# Design review: a minibinder against THEM4

The target was a bacterial acyl-coenzyme A thioesterase, THEM4. Its binding site lay across several strands and their adjoining loops.

Target sequence: MTNEEAATVSARNGHAGCLLCGTNNPRSMNLSFLATEDGGVRTQFQTHTELQGYDGILHGGIIASLLDSAMTHCLFYAEVQAVTGDLHVRFVQSVPCDVSLEIRAWILTSYPPLYRLRAEITLEKRLMAWAEAKFMQRRVSS

Starting binder, 65 residues: SLDEILDNMSDDQLREALWMALDQIDRRITDEQNELANKIIEKMGYEPLTKEQILEFLFGIPPNQ

Structure prediction before any mutation:
Amino acid sequence: MTNEEAATVSARNGHAGCLLCGTNNPRSMNLSFLATEDGGVRTQFQTHTELQGYDGILHGGIIASLLDSAMTHCLFYAEVQAVTGDLHVRFVQSVPCDVSLEIRAWILTSYPPLYRLRAEITLEKRLMAWAEAKFMQRRVSS
Amino acid sequence: SLDEILDNMSDDQLREALWMALDQIDRRITDEQNELANKIIEKMGYEPLTKEQILEFLFGIPPNQ
Repeated sequence: MTNEEAATVSARNGHAGCLLCGTNNPRSMNLSFLATEDGGVRTQFQTHTELQGYDGILHGGIIASLLDSAMTHCLFYAEVQAVTGDLHVRFVQSVPCDVSLEIRAWILTSYPPLYRLRAEITLEKRLMAWAEAKFMQRRVSS
Repeated sequence: SLDEILDNMSDDQLREALWMALDQIDRRITDEQNELANKIIEKMGYEPLTKEQILEFLFGIPPNQ
């Protein structure tokens, strides 16, 4: 068992093939999140032109995926496996390629099986995009 | 019966059923709406929620405000 598998235990066997964080996907972006003091998560992500929409501009779908991944990982750190039901994204400013982004997420409400979360992407402390989402936890196995 | 229908639902079907029940709720949740949502929540293996918790989930308080 490798350290990568121990580091991805937060994905809880459901995300091994994930495009964003999966260790068994050769096209994975290899996102890995660190917990914050308040029970949220954060990570850094280096953008590159292979993820562009318009020339030099990060694709909005990638932005949405990054935000959703952050919120999902926030739930993983809380030991919750949940499925996104609604995702609301606000694109505040175009994100250039070839920059380092900070991505943060945290729980707004936690009433199992119902969770609301928020995530934010910043570039040098400027808010570039944010999301709020409603998640529903998977049924409890008997 | 509703119990039989719920017992035969997959995980995906239970979650969709709960979303459908919640989608009918505006800012006034009835006893019947609360009971239906909680019947599905309990079938999913979770403790029932209060009307206030369901409304907070659906309509929220903005974060950081």

On the target, the strands presented V83, Y111, L114 and M136 beside the basic R116 and K134, while the loops supplied P112, P113 and the stretch from Q137 to V140. All structures and outcomes here were computed, and none was tested experimentally. Mutations always refer to the binder, and each variant was built on and compared with the baseline, the best design at that point.

## D11H, L22Y, I41V

Binder D11 lay against target R138 and R139, hydrogen-bonding to the latter's backbone; L22 touched target L114, and I41 target P113. With D11H, L22Y and I41V, affinity was predicted to fall. No reliable pose emerged to show which mutation was responsible.

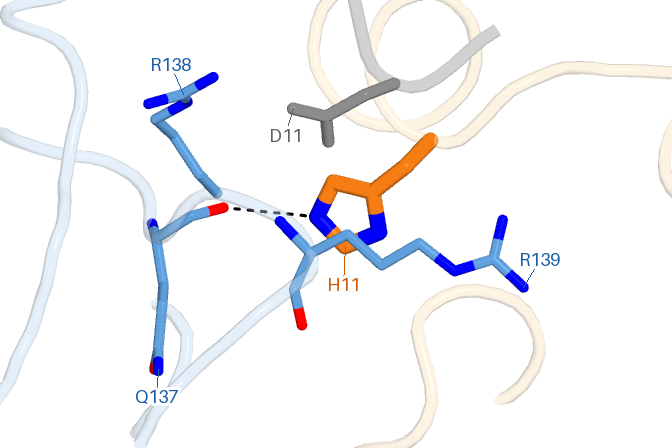
D11H beside target Q137, R138 and R139, with the old side chain gray, the new one orange and target residues blue. In every panel, a dashed line is a polar contact in that particular model; the text counts only contacts that most of the models share.

## M44Y, G45W, Q53I, G60D

Binder M44 contacted target P113, M136 and R139 and paired backbones with V140. Binder Q53 met target Y111, while G45 and G60 grazed target V140 and R116, respectively. Carrying these mutations, the modelled complex appeared far less stable than the baseline. Its geometry was uncertain, though adjacent aromatic rings may have crowded the target loop.

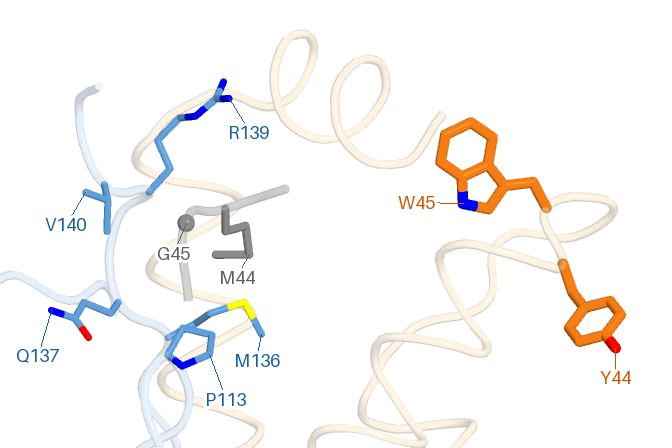
M44Y and G45W laid onto the earlier pose, near target P113, M136 and V140.

## L18Y, L49D, E56L, G60D

Binder L18 touched target M136, and L49 target Y111 and L114. Binder E56 met target T109 and hydrogen-bonded to Y111; G60 skimmed target R116. Together, the mutations were a large predicted setback for binding. No dependable pose resulted; placing a charge at the hydrophobic contact of position 49 was one plausible cost.

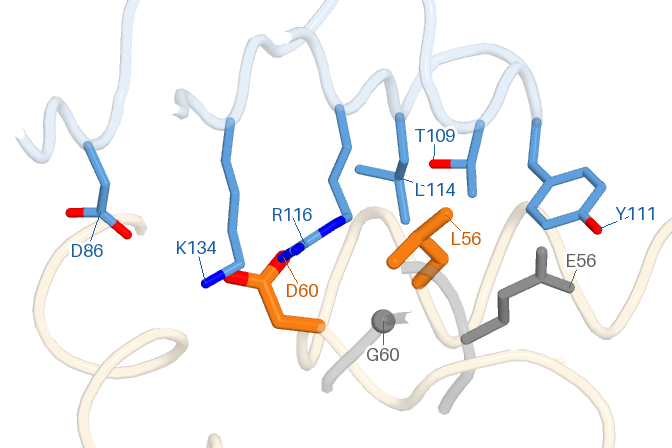
E56L and G60D laid onto the earlier pose, near target T109, Y111 and R116.

## M9Q, L49A, F57Y, L58F

Binder M9's backbone hydrogen-bonded to target R139, and L49 met target Y111 and L114. Binder F57 covered target L114, Y115, R116 and K134, with neighbouring L58 brushing the last two. Relative to the baseline, the set sharply lowered predicted affinity. The binder could not be placed reliably, leaving the cause open.

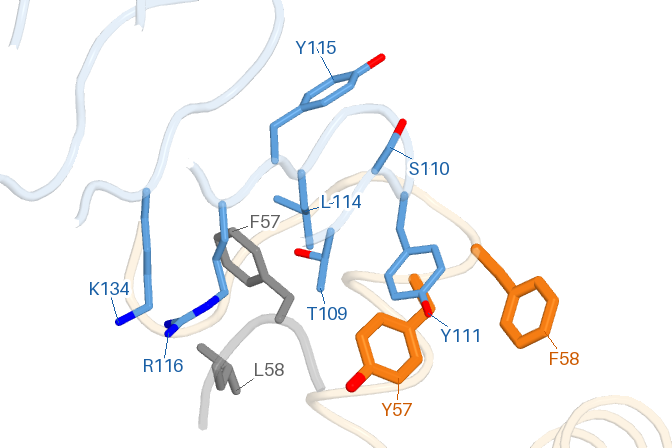
F57Y and L58F laid onto the earlier pose, near target L114, R116 and K134.

## L58F

Binder L58, in helix 4, scarcely reached target R116 and K134. The L58F variant showed greatly reduced binding in the prediction, with no settled pose. A rigid ring probably fitted poorly here, and this mutation alone could have accounted for the previous result.

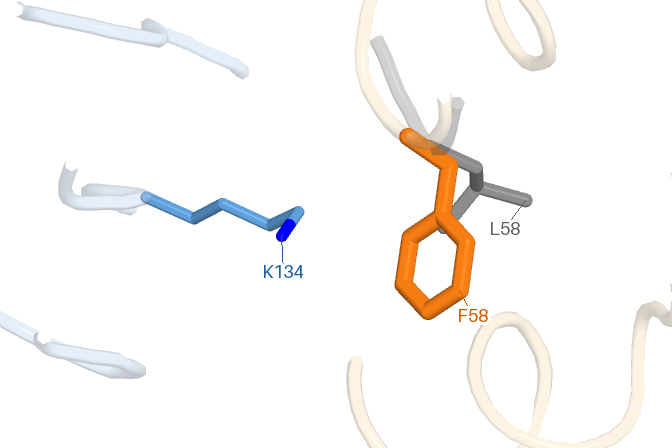
L58F beside target K134.

## L49F

Binder L49, in a loop, rested on target Y111 and L114. Given L49F, the binder was expected to bind worse. Phenylalanine kept those contacts and added target P112, but among other shifts, binder R15, I41 and M44 lost touch with target V83, P113 and R139, respectively. The larger ring may have nudged the binder out of position.

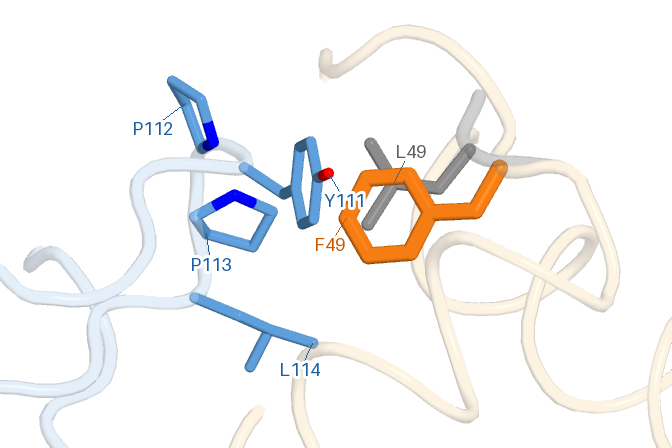
L49F beside target Y111, P112, P113 and L114.

## L22Y, Q53W, F57A, P63E

Binder L22 touched target L114, Q53 touched target Y111, and F57 spanned target L114 through R116 plus K134; binder P63 had no lasting partner. With all four mutated, affinity was predicted to fall steeply. The pose was unresolved, but losing the broad F57 contact was a reasonable suspect.

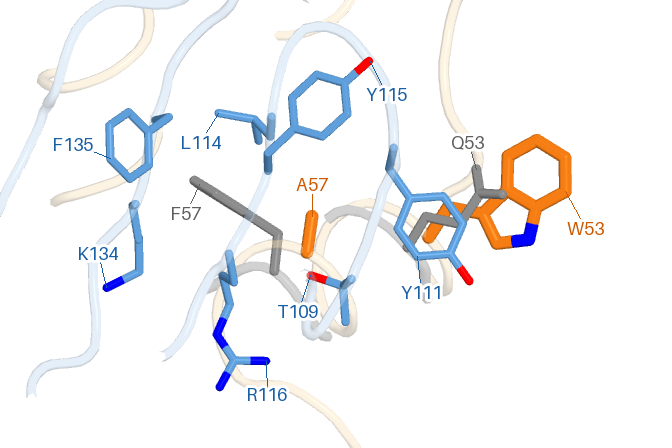
F57A and Q53W near target Y111, L114, R116 and K134.

## L58Q

Binder L58 made only glancing contact with target R116 and K134. Carrying L58Q, the modelled complex appeared more stable, and this variant became the baseline. Q58 hydrogen-bonded to target K134 through both side chain and backbone, and binder W19 gained contact with target F135. An amide able to accept a hydrogen bond probably suited the lysine better than leucine or phenylalanine did.

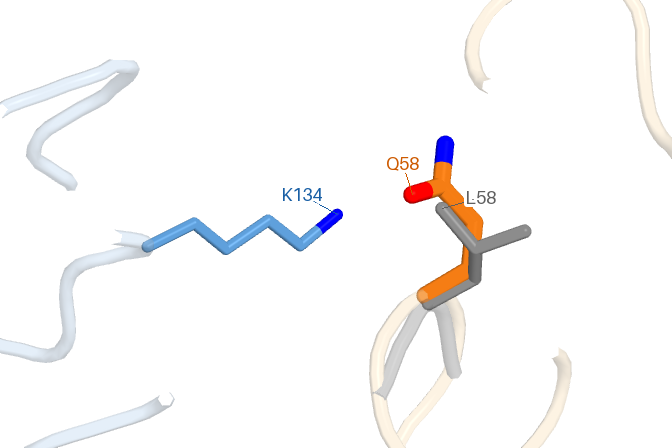
L58Q beside target K134.

## D11E, M44I, Y46L, Q53L

Binder D11, M44 and Y46 hydrogen-bonded to the target backbone at R139, V140 and R138, respectively. M44 and Y46 also covered target P113, and Q53 met target Y111. The mutations were a major predicted setback for binding. No trustworthy pose remained, perhaps because several contacts with one target loop were disturbed at once.

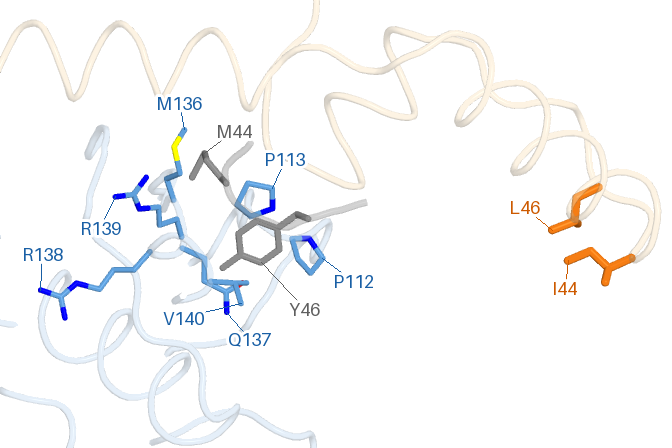
Y46L and M44I laid onto the earlier pose, near target P112, P113 and M136 through V140.

## N34Q, Y46F, E56H, G60K

Binder N34 had no regular partner, Y46 hydrogen-bonded to the backbone of target R138, E56 engaged target T109 and Y111, and G60 grazed target R116. The combination raised predicted affinity over the baseline, and all four mutations were carried forward.

K60 formed a salt bridge with target E132, despite lying against the like-charged R116. H56 kept a hydrogen bond to target Y111, F46 kept most ring contacts but lost the hydrogen bond, and Q34 stayed free. Binder L49 lost contact with target L114, and Q58 its backbone bond to target K134. The new bridge, with another from binder D11 to target R139, may have outweighed these losses.

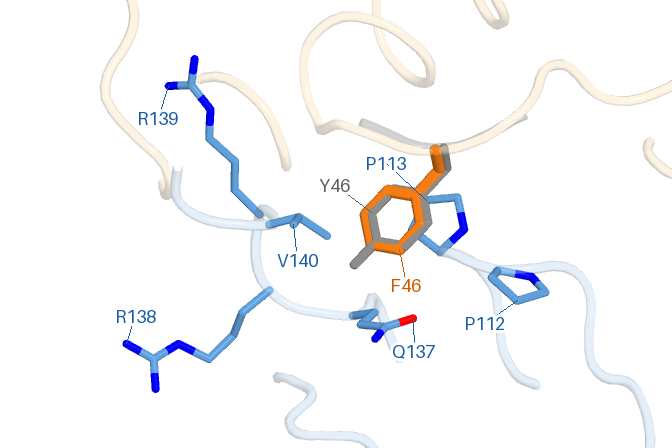
Y46F near target P112, P113 and Q137 through V140.

## R15A, G45I, F57V

Binder R15 lay on target V83 and M136, and G45 brushed target V140. Binder F57 now also reached target Y111 and hydrogen-bonded through its backbone to target R116. The variant showed much weaker predicted binding and no reliable pose. Valine, small and ill suited to helices, likely could not replace the ring, although its effect was not isolated.

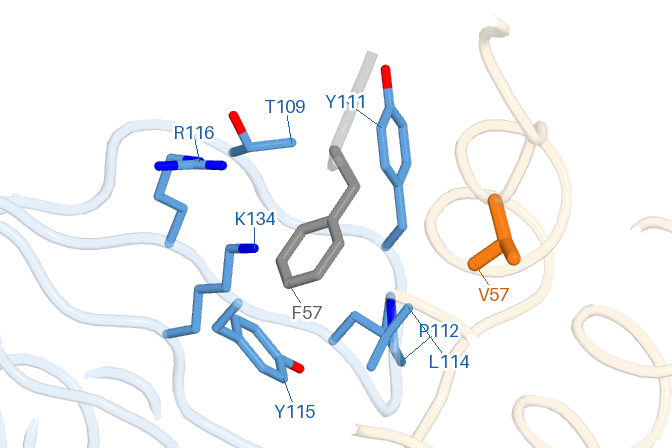
F57V laid onto the earlier pose, near target Y111, L114, R116 and K134.

## L14K

Binder L14, in helix 2, leaned against target R139. Given L14K, the binder was expected to bind far worse. Its placement was uncertain, but lysine plausibly exchanged a nonpolar contact for repulsion from the arginine.

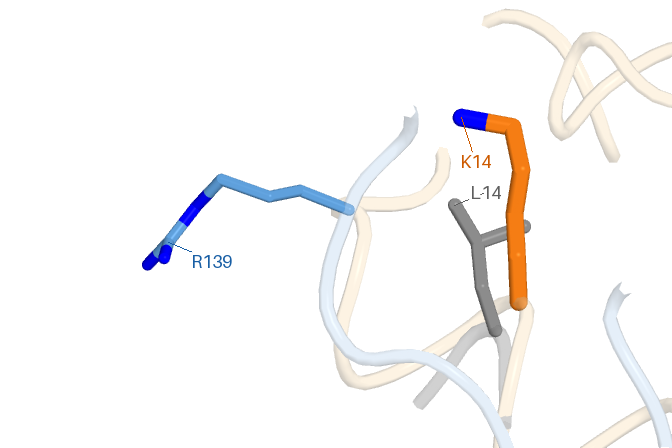
L14K beside target R139.

## R15V, L18W, P63M

Binder R15 and L18 shared target M136, R15 also met target V83, and P63 just reached target Y111. With these three mutated, affinity was predicted to drop sharply. No clear pose emerged; tryptophan may have been too bulky at position 18, where tyrosine had also accompanied a large loss.

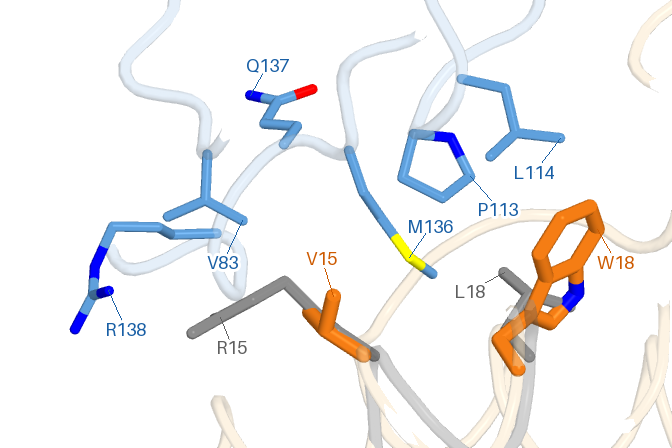
R15V and L18W near target V83, L114 and M136.

## R15Q, R27P, Q58L, K60G

Binder R15 touched target V83 and M136, while binder R27 had no steady partner. Q58 hydrogen-bonded to target R116 and K134, and K60 bridged to target E132. Against the baseline, the mutations lowered predicted affinity. Q15 retained only target M136, P27 stayed free, and the reversions erased the polar bonds at 58 and 60, a likely contributor.

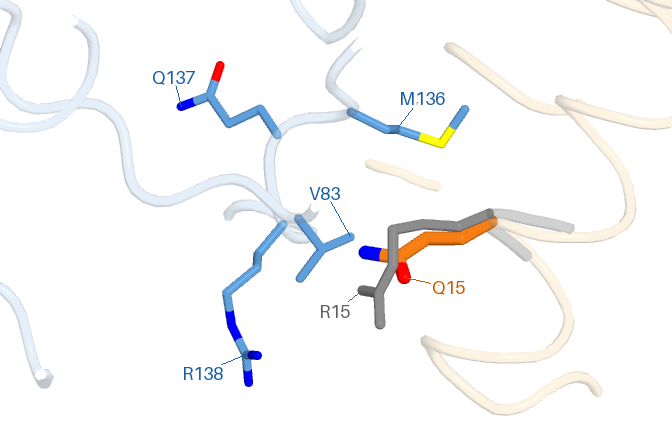
R15Q near target V83, M136 and R138.

## D11E, L22H, F57Y

Binder D11 formed a salt bridge with target R139, while L22 and F57 shared target L114. Introduced together, the mutations were a severe predicted setback for binding. No pose was firm enough to explain it, though polar histidine may have been a poor partner for the target leucine.

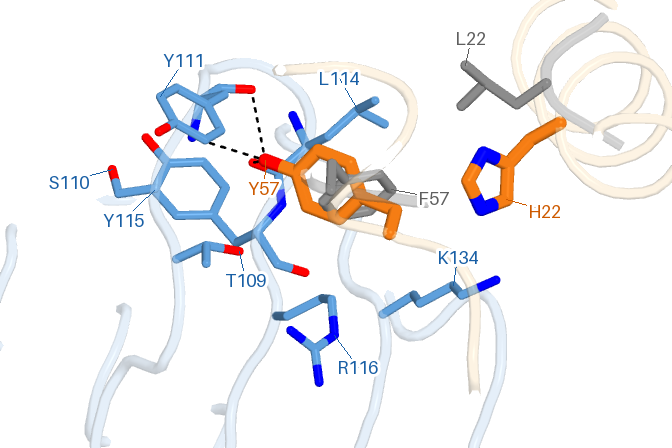
F57Y and L22H near target Y111, L114 and K134.

## M9R, D11A, F57Y

Binder M9 skimmed target R139, D11 paired with that arginine, and F57 covered the patch around target L114. The variant showed reduced binding in the prediction. Neither R9 nor A11 held a target contact, and binder M44 lost its backbone bond to target V140. Y57 preserved the phenylalanine's contacts, suggesting that the cost arose near target R139.

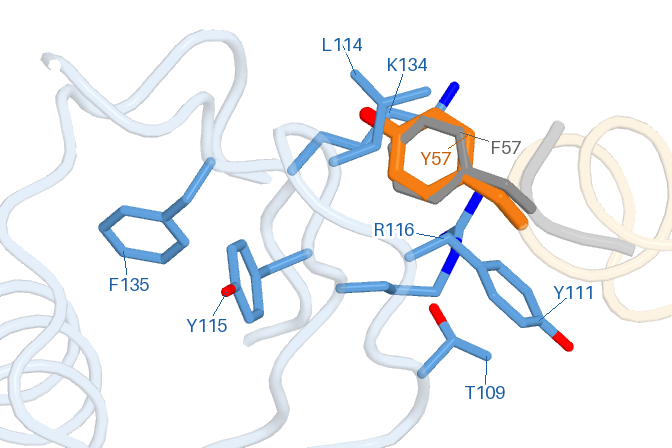
F57Y near target Y111, L114, Y115, R116 and K134.

## R15M, K39S, F46Y

Binder R15 rested on target V83 and M136, binder K39 had no persistent contact, and F46 met target P112, P113, Q137 and V140. Given these mutations, the binder was expected to bind better, and it became the baseline.

M15 kept both contacts and added target R138, while Y46 restored the hydrogen bond to that residue's backbone. S39 remained free. Methionine plausibly suited a hydrophobic patch bordered by arginine, but its contribution could not be separated from the others.

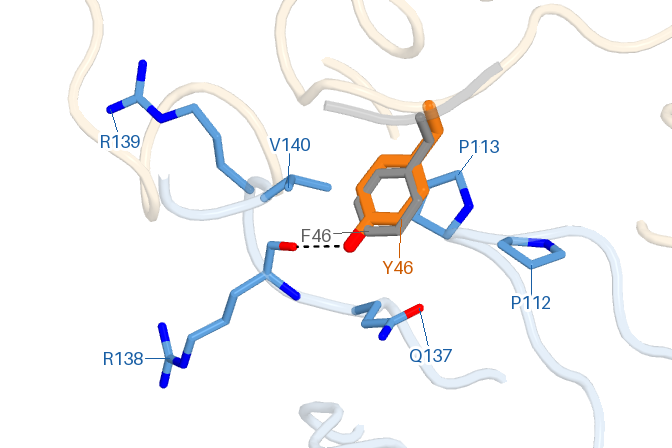
F46Y near target P112, P113, R138 and V140.

## E42K

Binder E42, in helix 3, had no steady target partner. With E42K, affinity was predicted to stay about level, and the baseline was retained. K42 found no partner either, which probably explained the tolerance of a reversed charge.

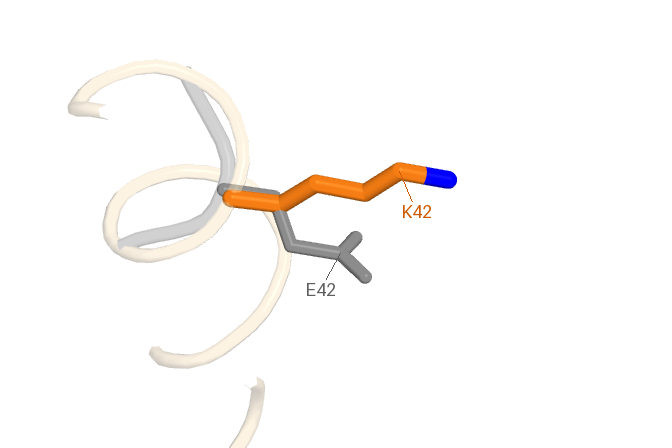
E42K, with no target residue close enough to be drawn.

## The final design and what the target favored

The best design was the R15M, K39S, F46Y variant, predicted to bind far better than the start. Its net mutations were R15M, N34Q, K39S, E56H, L58Q and G60K.

Final sequence: SLDEILDNMSDDQLMEALWMALDQIDRRITDEQQELANSIIEKMGYEPLTKEQILHFQFKIPPNQ

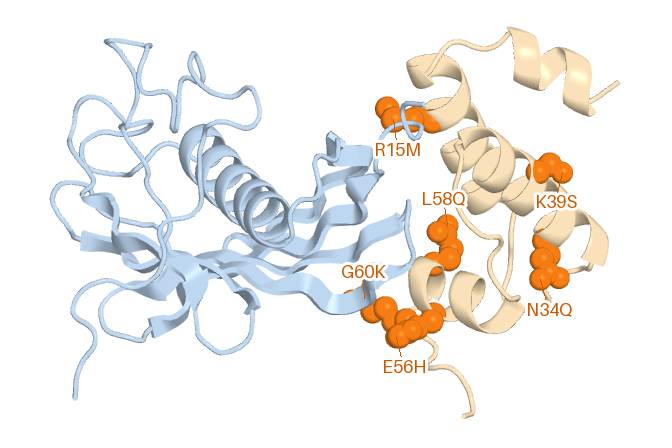
The final complex, with the target pale blue, the binder pale orange and side chains differing from the start as orange spheres.

The predictions favored a hydrophobic binder face, with M15, L18, W19 and L22 over target V83, M136 and L114, and an aromatic ring at 57 reaching target R116 and K134. Along the target's basic loop, they favored aspartate at binder position 11, leucine at 14, methionine at 44 and tyrosine at 46. At the other edge, they favored polar partners: binder H56 for target Y111, Q58 for target K134 and K60 for target E132. Among the gains, only L58Q was isolated.

Single mutations argued against lysine at binder position 14 and phenylalanine at 49 or 58. Less certainly, predictions for combined mutations disfavored shrinking F57, enlarging L18 or L22, and removing the acid at 11.